# Substitutions in a minibinder against a DUF4440 domain-containing protein

The target is a DUF4440 domain-containing protein from a Flavobacteriaceae bacterium.

Target sequence: MTNYKLLFFLLFTFLVSGQTKISLNDSISIIKVLKFQEEAWNAGNINKFMEGYLKSDKIVFTGSNGSIYGWEETKKRYLRKYSNRTLMGNLKFKIINFQKLSENLIQMQGSFYLKRKIDDSKGFFSLIWKQEKEKWFIISDHTSVSK

Starting binder sequence: DDDDIELDDDDVASLSAKELMIVIEMLFDDDDDDEETQEDKAEIRAAVENGDPDKDDLRRLFRLAQ

Computed backbone of the complex, before any changes:
């Protein structure tokens, strides 16, 4: 039974990413951006946190209330939902996997944990990263909060 | 499997201990690890902290991260 689930998982990931493997350099670059975002958040700096996203009116953030389009609207959403240090809490990211979609597009699955005095918040995200001039930026963010 | 992640000498030489510790922090999920997995992760952490991880250590790092 365990071999079966592992085999099925491996087959699925192989089929999805069947053209190319993610390079070590690309994975490290993206991990460093995510770490920078984690540090910026924990310093209370949403402006720096937003540097992980491509400054474009075409990026998308999707949460429980639907989709928001554009870098500025995404920033406003973070500022409204996380208006003080108590609500921001202490953020920890974990990465589950990477899937290369094209030469300059990578999908990432991960989880977040916010430790807060009032309560903890946790959930999962799916990100699409786009490489622009040798730097990686988030262009699509779907985040679900666990109940 | 040798094909999971392609590592060349330039990739290995370019990685700092700080970068590898960030990778470990973000990719390792220690919840529900059995004792053998805990020992494997401890060995990789030690190799990175000592500044002497080889290609097999790095391959195992990314395998355990999945």

Every structure and binding outcome described here is a computed prediction, and none has been measured.

Round 1. Binder Leu7, a loop residue resting on target Leu24, changes to Val. The predicted verdict is a gain, and the variant becomes the baseline. Val7 still meets Leu24, while binder Val23 now reaches target Ile28 and binder Phe62 reaches Ser27 and Ile31; binder Met26 loses Phe93. The smaller side chain may let its neighbors settle against the target helix.

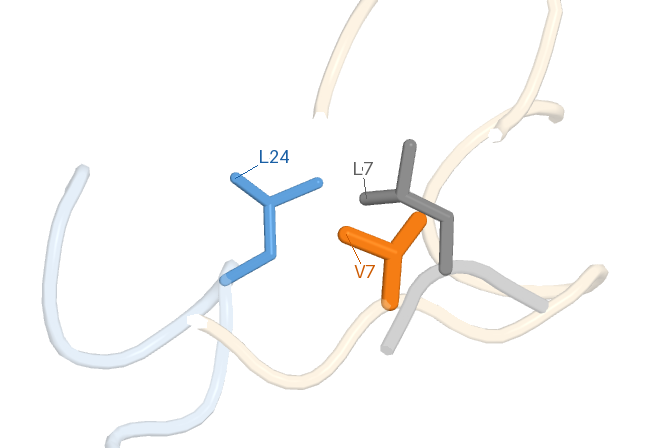
Leu7 to Val beside target Leu24, with the old side chain gray, the new one orange and target residues blue. Here and below, any dashes link polar atoms that lie close in one sampled model; the text counts only contacts that most of the models share.

Round 2. The binder takes Asp4 to Leu and Glu19 to Asp. Loop residue Asp4 hydrogen-bonds backbone to backbone with target Ile22, and Glu19, in helix 2, forms a salt bridge with target Lys32. As far as predicted binding goes, the pair is beneficial, and both are carried forward. Leu4 keeps the backbone bond, Asp19 keeps the salt bridge while also packing against Lys32, and binder Met26 regains Phe93. Either substitution could be responsible.

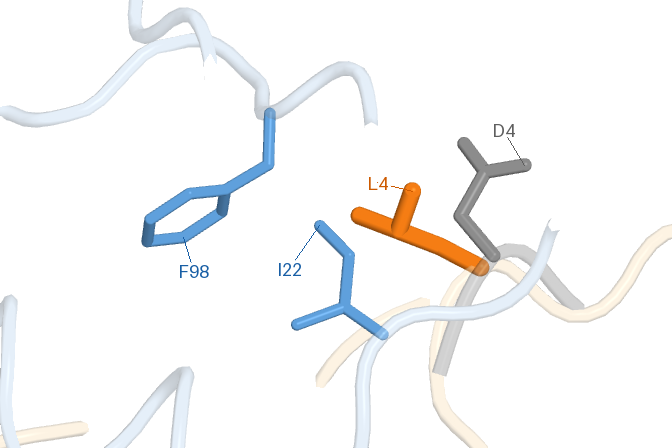
Asp4 to Leu, with target Ile22 and Phe98.

Round 3. Binder Glu6 changes to Leu and Met21 to Trp. Glu6 lies against target Lys21 and makes backbone hydrogen bonds with target Ile22 and Leu24; Met21 has no persistent target contact. In the prediction, the pair seems to hurt binding badly. The binder shifts, Leu6 moves onto target Phe98, and the backbone bonds from positions 4 and 6 disappear. Losing that pairing is a plausible cause, although bulky Trp21, which also stays off the target, could contribute indirectly.

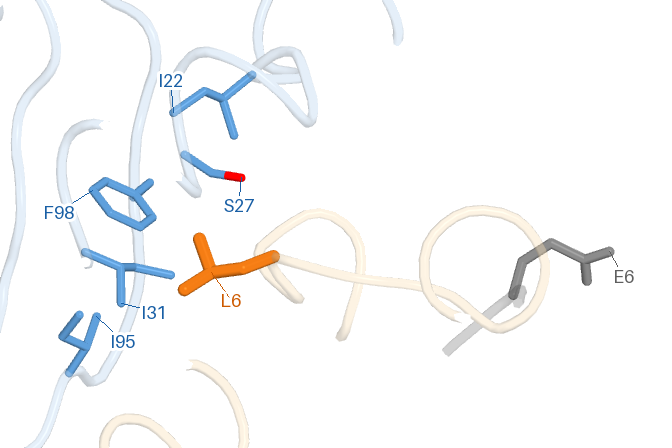
Glu6 to Leu, with the old binder overlaid on the new pose and target Ile22, Ser27, Ile31, Ile95 and Phe98 drawn.

Round 4. Binder Asp1, which forms a salt bridge with target Lys21, changes to Gln. With this substitution, predicted binding stays about where it is, and the baseline stands. Gln1 makes no lasting contact. A salt bridge at an exposed chain end is probably worth little.

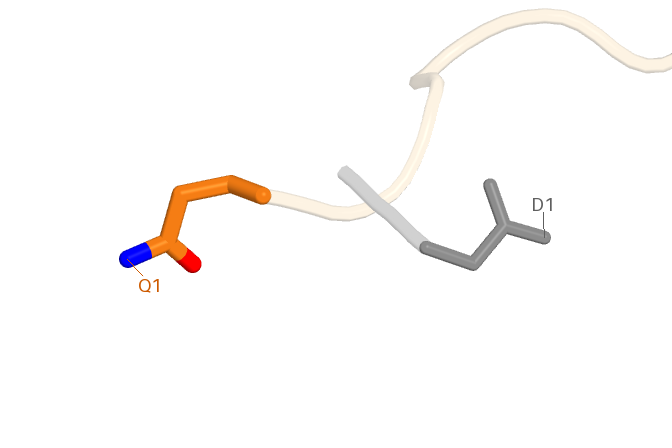
Asp1 to Gln, with the old binder overlaid on the new pose and no target residue near enough to draw.

Round 5. The binder takes Asp3 to Glu and Leu58 to Met. Asp3 grazes target Lys21, and Leu58, in helix 4, grazes target Leu24. As a variant of the baseline, this is predicted to be about equally effective, and it is not kept. Both new side chains pack more fully on those partners, but binder Val7 loses Leu24, which may offset any benefit.

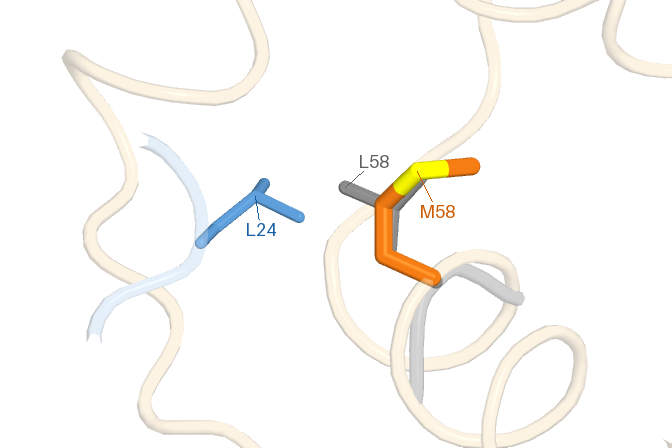
Leu58 to Met, with target Leu24.

Round 6. Binder Asp11, in helix 1, changes to Arg. The aspartate sits against target Leu24 and hydrogen-bonds to Asn25. The Arg11 variant is predicted to bind the target worse. Arginine touches Asn25 without the hydrogen bond and leaves Leu24, while binder Val7 and Phe62 also lose contacts. The site may need a hydrogen-bond acceptor, a role arginine's side chain cannot fill.

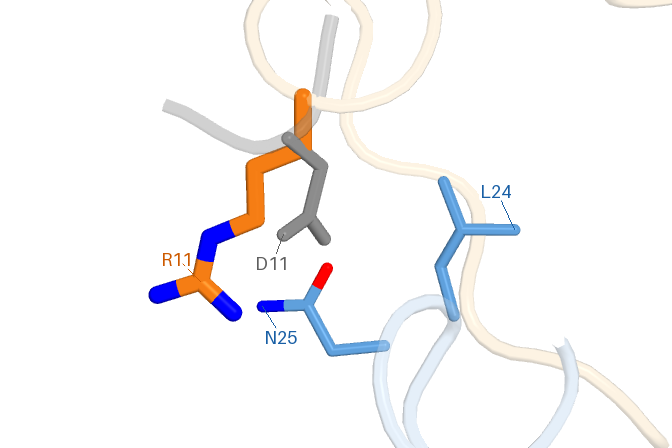
Asp11 to Arg, with target Leu24 and Asn25.

Round 7. Binder Met26, in helix 2, changes to Asn. The methionine lies among target Ile31, Leu34, Lys35 and Phe93, and its backbone hydrogen-bonds to that of Ile95. The computed verdict is a large loss. Asn26 retains only Ile31 and Lys35, the backbone bond goes, and binder Ile22 and Glu25 both let go of Lys35. A short polar amide is probably a poor filler for this largely hydrophobic groove between helix and strand.

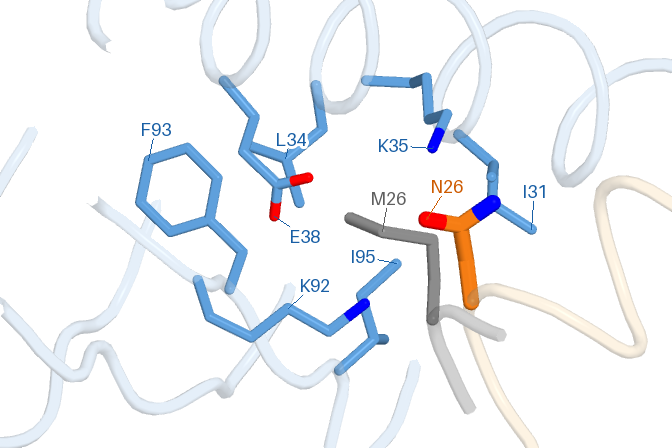
Met26 to Asn, with target residues including Ile31, Leu34, Lys35, Phe93 and Ile95.

Round 8. Binder Leu4 changes to Thr and Ile5 to His. Leu4 makes the backbone bond to target Ile22, and Ile5 rests on target Leu24. For predicted binding, the pair is strongly detrimental. Both new residues merely brush target Lys21, and the former contacts are gone. Making this stretch more polar appears to release it from the target, though the two effects cannot be separated.

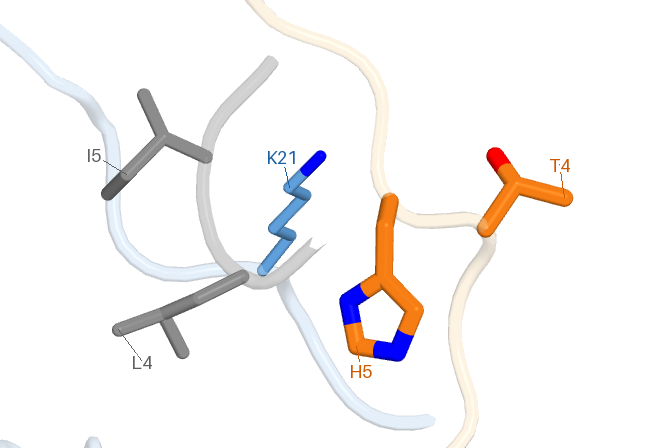
Leu4 to Thr and Ile5 to His, with the old binder overlaid on the new pose and target Lys21 drawn.

Round 9. The binder takes Asp11 to Glu, Val23 to Ala and Leu27 to Ile. Asp11 contacts target Leu24 and Asn25; in helix 2, Val23 covers target Ile28 and Ile31, and Leu27 covers Ile31 and Ile95. The combination seems to help predicted binding and becomes the baseline. Glu11 hydrogen-bonds to both the side chain and the backbone of Asn25. Ala23 keeps only Ile31, and Ile27 just skims its partners. Elsewhere, binder Leu4 packs against target Ile22, Leu58 against Leu24 and Phe62 against Ile28, while Val7 loses Leu24 and Met26 loses Ile31. Glutamate's longer reach and a closer seating of helix 4 could both contribute, but no single substitution can be credited.

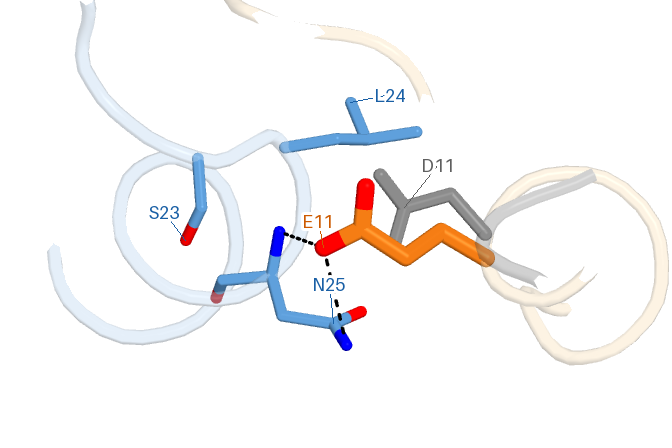
Asp11 to Glu, with target Ser23, Leu24 and Asn25.

Round 10. Binder Glu11, which touches target Leu24 and hydrogen-bonds to Asn25, changes to Lys. With lysine here, predicted binding goes down. Lys11 touches Asn25 but makes neither hydrogen bond, and binder Leu4 and Leu58 lose packing. Together with the arginine result, this suggests that a long side chain is not enough and that the carboxylate matters.

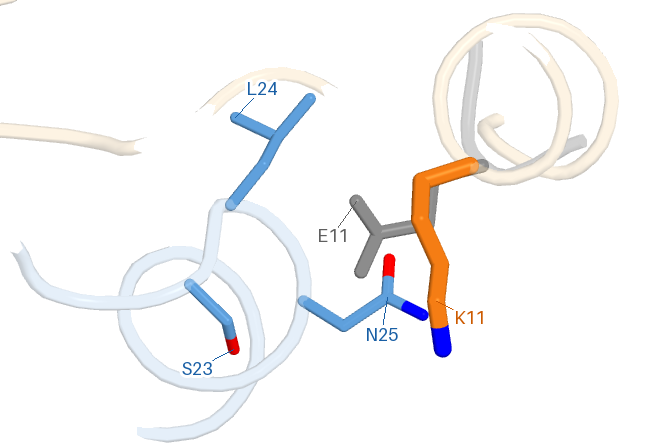
Glu11 to Lys, with target Ser23, Leu24 and Asn25.

Round 11. Binder Glu6 and Glu25 both change to Asp. Glu6 touches target Lys21 and pairs with the backbone of target Ile22 and Leu24; Glu25, in helix 2, makes a backbone hydrogen bond to target Lys94. Relative to the baseline, the variant is a weaker predicted binder. All those contacts persist, and Asp25 adds salt bridges to target Lys35 and Lys92, but it also sits near the like-charged Glu38. That repulsion, or the packing lost by binder Leu4 and Leu58, may outweigh the new bridges.

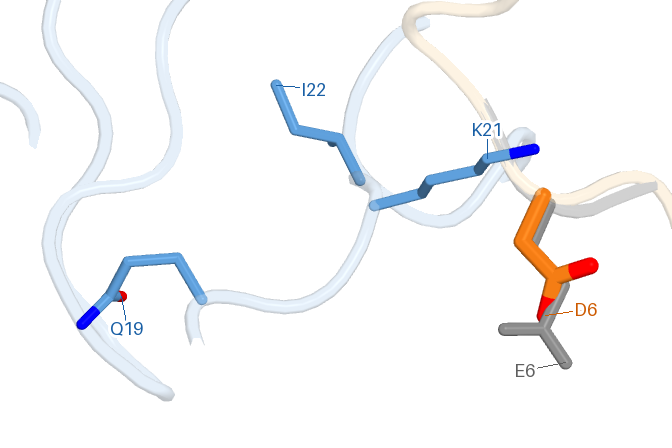
Glu6 to Asp, with target Gln19, Lys21 and Ile22.

Round 12. Binder Leu64, in helix 4 and in only glancing contact with target Ile96, changes to Pro. The Pro64 variant is expected to bind worse. Proline makes no stable target contact, binder Leu4 loses its packing, and the backbone bond of binder Glu25 moves from target Lys94 to Lys92. Lacking an amide hydrogen, proline may distort the end of the helix and unsettle the interface indirectly.

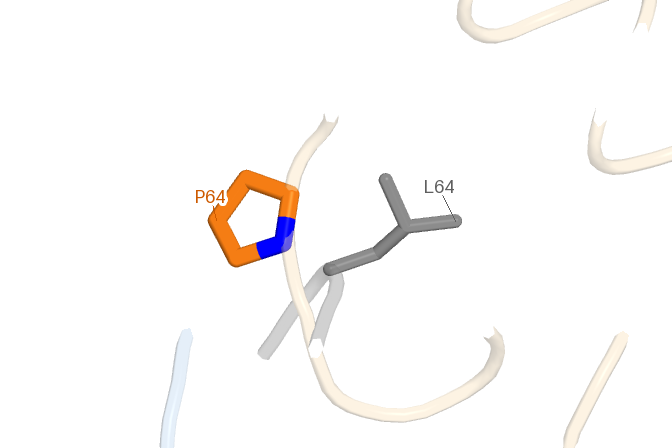
Leu64 to Pro, with no target residue near enough to draw.

Round 13. Binder Met26, now against target Leu34, Lys35 and Ile95, changes to Leu. The predicted verdict is neutral, and methionine stays. Leu26 gives up Lys35 but keeps Leu34, Ile95 and the backbone bond to Ile95. Set beside the asparagine result, this suggests that the groove needs a hydrophobic side chain of about this size, and that the sulfur is dispensable.

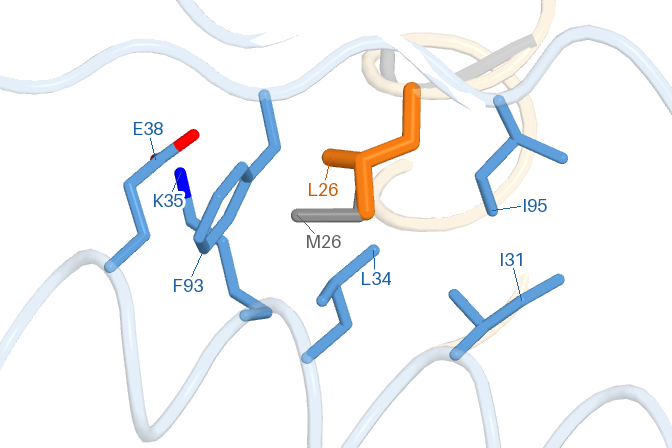
Met26 to Leu, with target residues including Leu34, Lys35 and Ile95.

Round 14. The binder takes Glu11 to Asn and Ile22 to Gln. Glu11 holds target Asn25 and touches Leu24, and binder Ile22, in helix 2, leans on target Lys35. In terms of modelled binding, the pair is highly detrimental. Asn11 keeps Leu24 but loses Asn25, Gln22 still meets Lys35, and binder Leu4 and Phe62 shed contacts. The missing hydrogen bonds fit a preference for an acid at position 11, although the more polar Gln22 may share the cost.

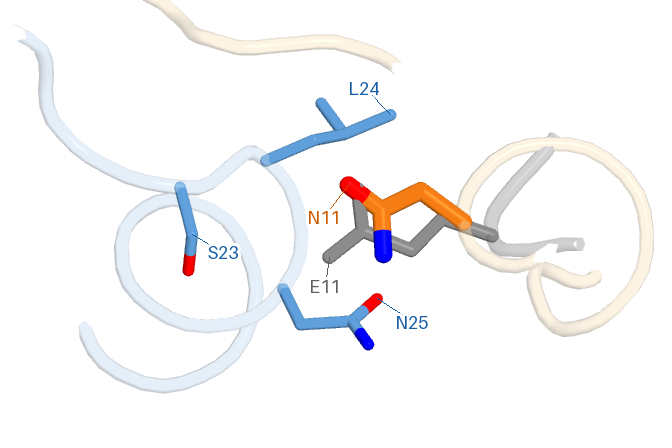
Glu11 to Asn, with target Ser23, Leu24 and Asn25.

Round 15. Binder Leu4, which now packs against target Ile22 and Phe98 besides making its backbone bond, reverts to Asp. The reversion seems to hurt predicted binding. Asp4 keeps the backbone bond but neither packing contact, and binder Ala65 loses its backbone bond to Phe98. Because this substitution is made alone, it supports a role for the hydrophobic side chain that round 2 could not isolate.

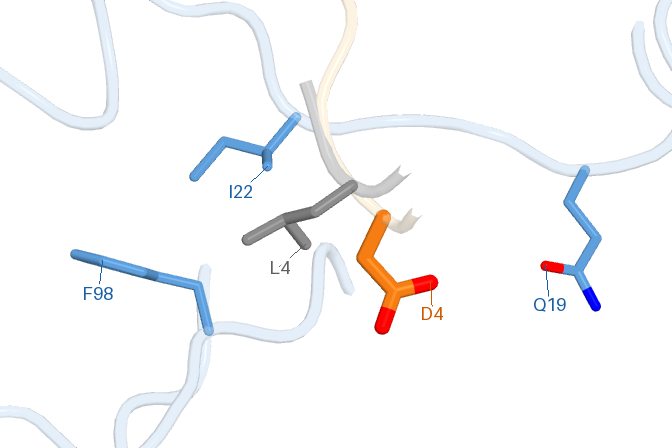
Leu4 to Asp, with target Gln19, Ile22 and Phe98.

Round 16. Binder Glu25, with its backbone bond to target Lys94, changes to Tyr. When this substitution is made, predicted binding holds roughly steady, and the baseline is unchanged. Tyr25 lies against target Lys35, Glu38 and Lys92 and hydrogen-bonds to Glu38, but the Lys94 bond is lost. The exchange may simply be an even one.

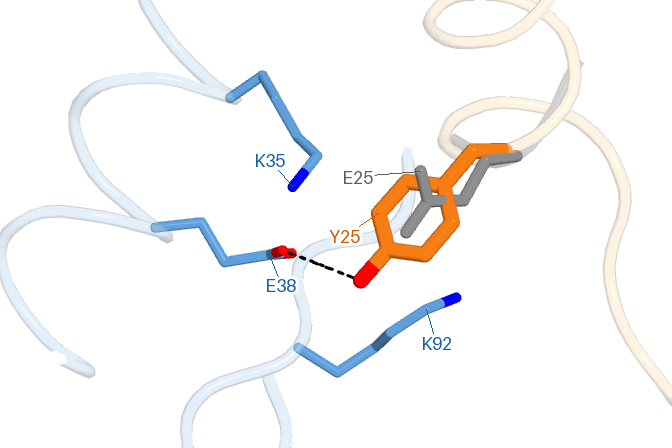
Glu25 to Tyr, with target Lys35, Glu38 and Lys92.

Round 17. Binder Glu11 changes to Asn and Phe62 to Lys. Glu11 contacts target Leu24 and Asn25, while Phe62, in helix 4, nestles among target Leu24, Ser27, Ile28, Ile31 and Phe98. Compared with the baseline, the variant is a far weaker predicted binder. It has no reliable placement on the target, so new contacts cannot be read. Putting a charge into that hydrophobic patch is probably costly, but Asn11 also appears in the large loss of round 14.

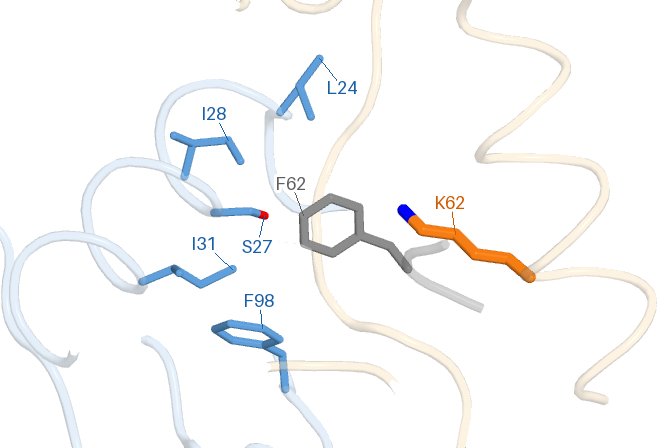
Phe62 to Lys, with the variant overlaid on the earlier pose and target Leu24, Ser27, Ile28, Ile31 and Phe98 drawn.

Round 18. The binder takes Met26 to Phe and Phe62 to Asp. Met26 occupies the groove by target Leu34 and Ile95, and Phe62 covers the patch from Leu24 to Phe98. This variant is predicted to bind the target far worse, and again its position is uncertain. The rigid ring may crowd the groove, or the carboxylate may be unsuited to the patch. Both variants with a charge at position 62 fare poorly, though neither tests it alone.

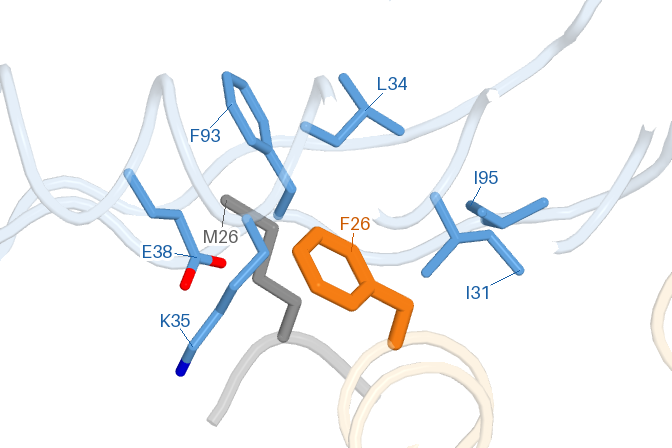
Met26 to Phe, with target residues including Ile31, Leu34, Phe93 and Ile95.

Round 19. Binder Phe28, a loop residue making a backbone hydrogen bond to target Lys94, changes to Met. The computed verdict is neutral, and the baseline stands. Met28 makes the same bond, which probably depends little on the side chain.

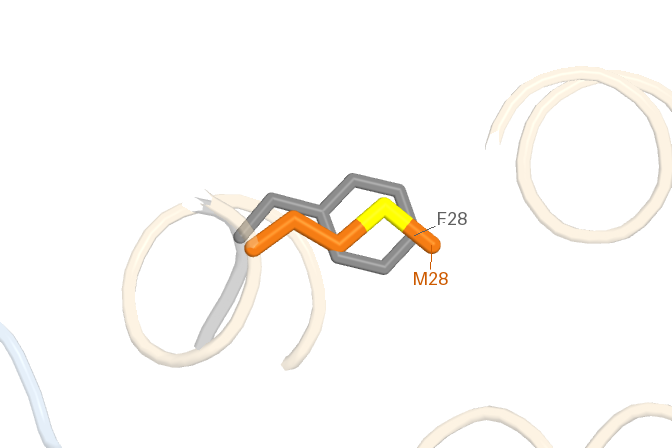
Phe28 to Met, with no target residue near enough to draw.

The best design overall is the baseline from round 9, carrying Leu4, Val7, Glu11, Asp19, Ala23 and Ile27. It is predicted to bind far better than the starting design, and its interface is modelled with confidence.

Final binder sequence: DDDLIEVDDDEVASLSAKDLMIAIEMIFDDDDDDEETQEDKAEIRAAVENGDPDKDDLRRLFRLAQ

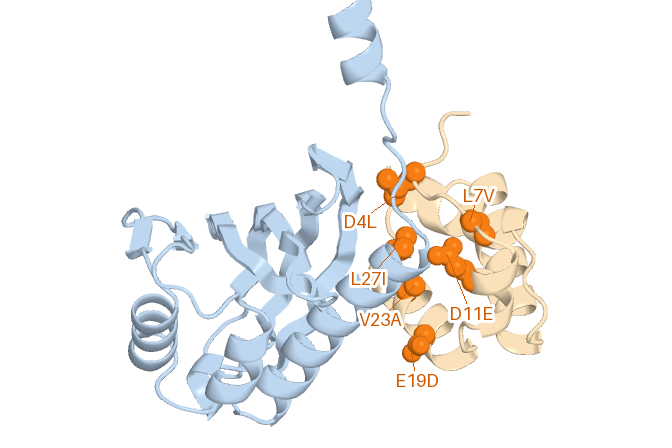
The final complex, with the target pale blue, the binder pale orange and side chains that differ from the start as orange spheres.

The predictions favor a binder that covers the hydrophobic face of the target helix, from Leu24 to Leu34, and the adjoining strand residues Ile95 and Phe98. At binder position 26 they favor Met or Leu, and at position 4 a leucine against target Ile22 and Phe98. Phe62 spans the patch around target Ile28 and appears worth keeping, though it is only ever replaced alongside another substitution.

Around this core, the favored designs place an acid at binder position 11, Glu in the best, to accept hydrogen bonds from target Asn25, and another at position 19 to meet Lys32. They also keep backbone hydrogen bonds from binder residues 4 and 6 to the target's Ile22 to Leu24 segment, from 26 to Ile95 and from 65 to Phe98. Binder positions 1, 25 and 28 tolerate Gln, Tyr and Met, respectively, without predicted gain.

The predictions disfavor Arg or Lys at binder position 11, Asn at 26, Asp at 4 and Pro at 64. With less certainty, they also argue against a charge at 62 and against polar residues at 4 and 5 together. Extra salt bridges on the rim do not appear to make up for lost hydrophobic packing.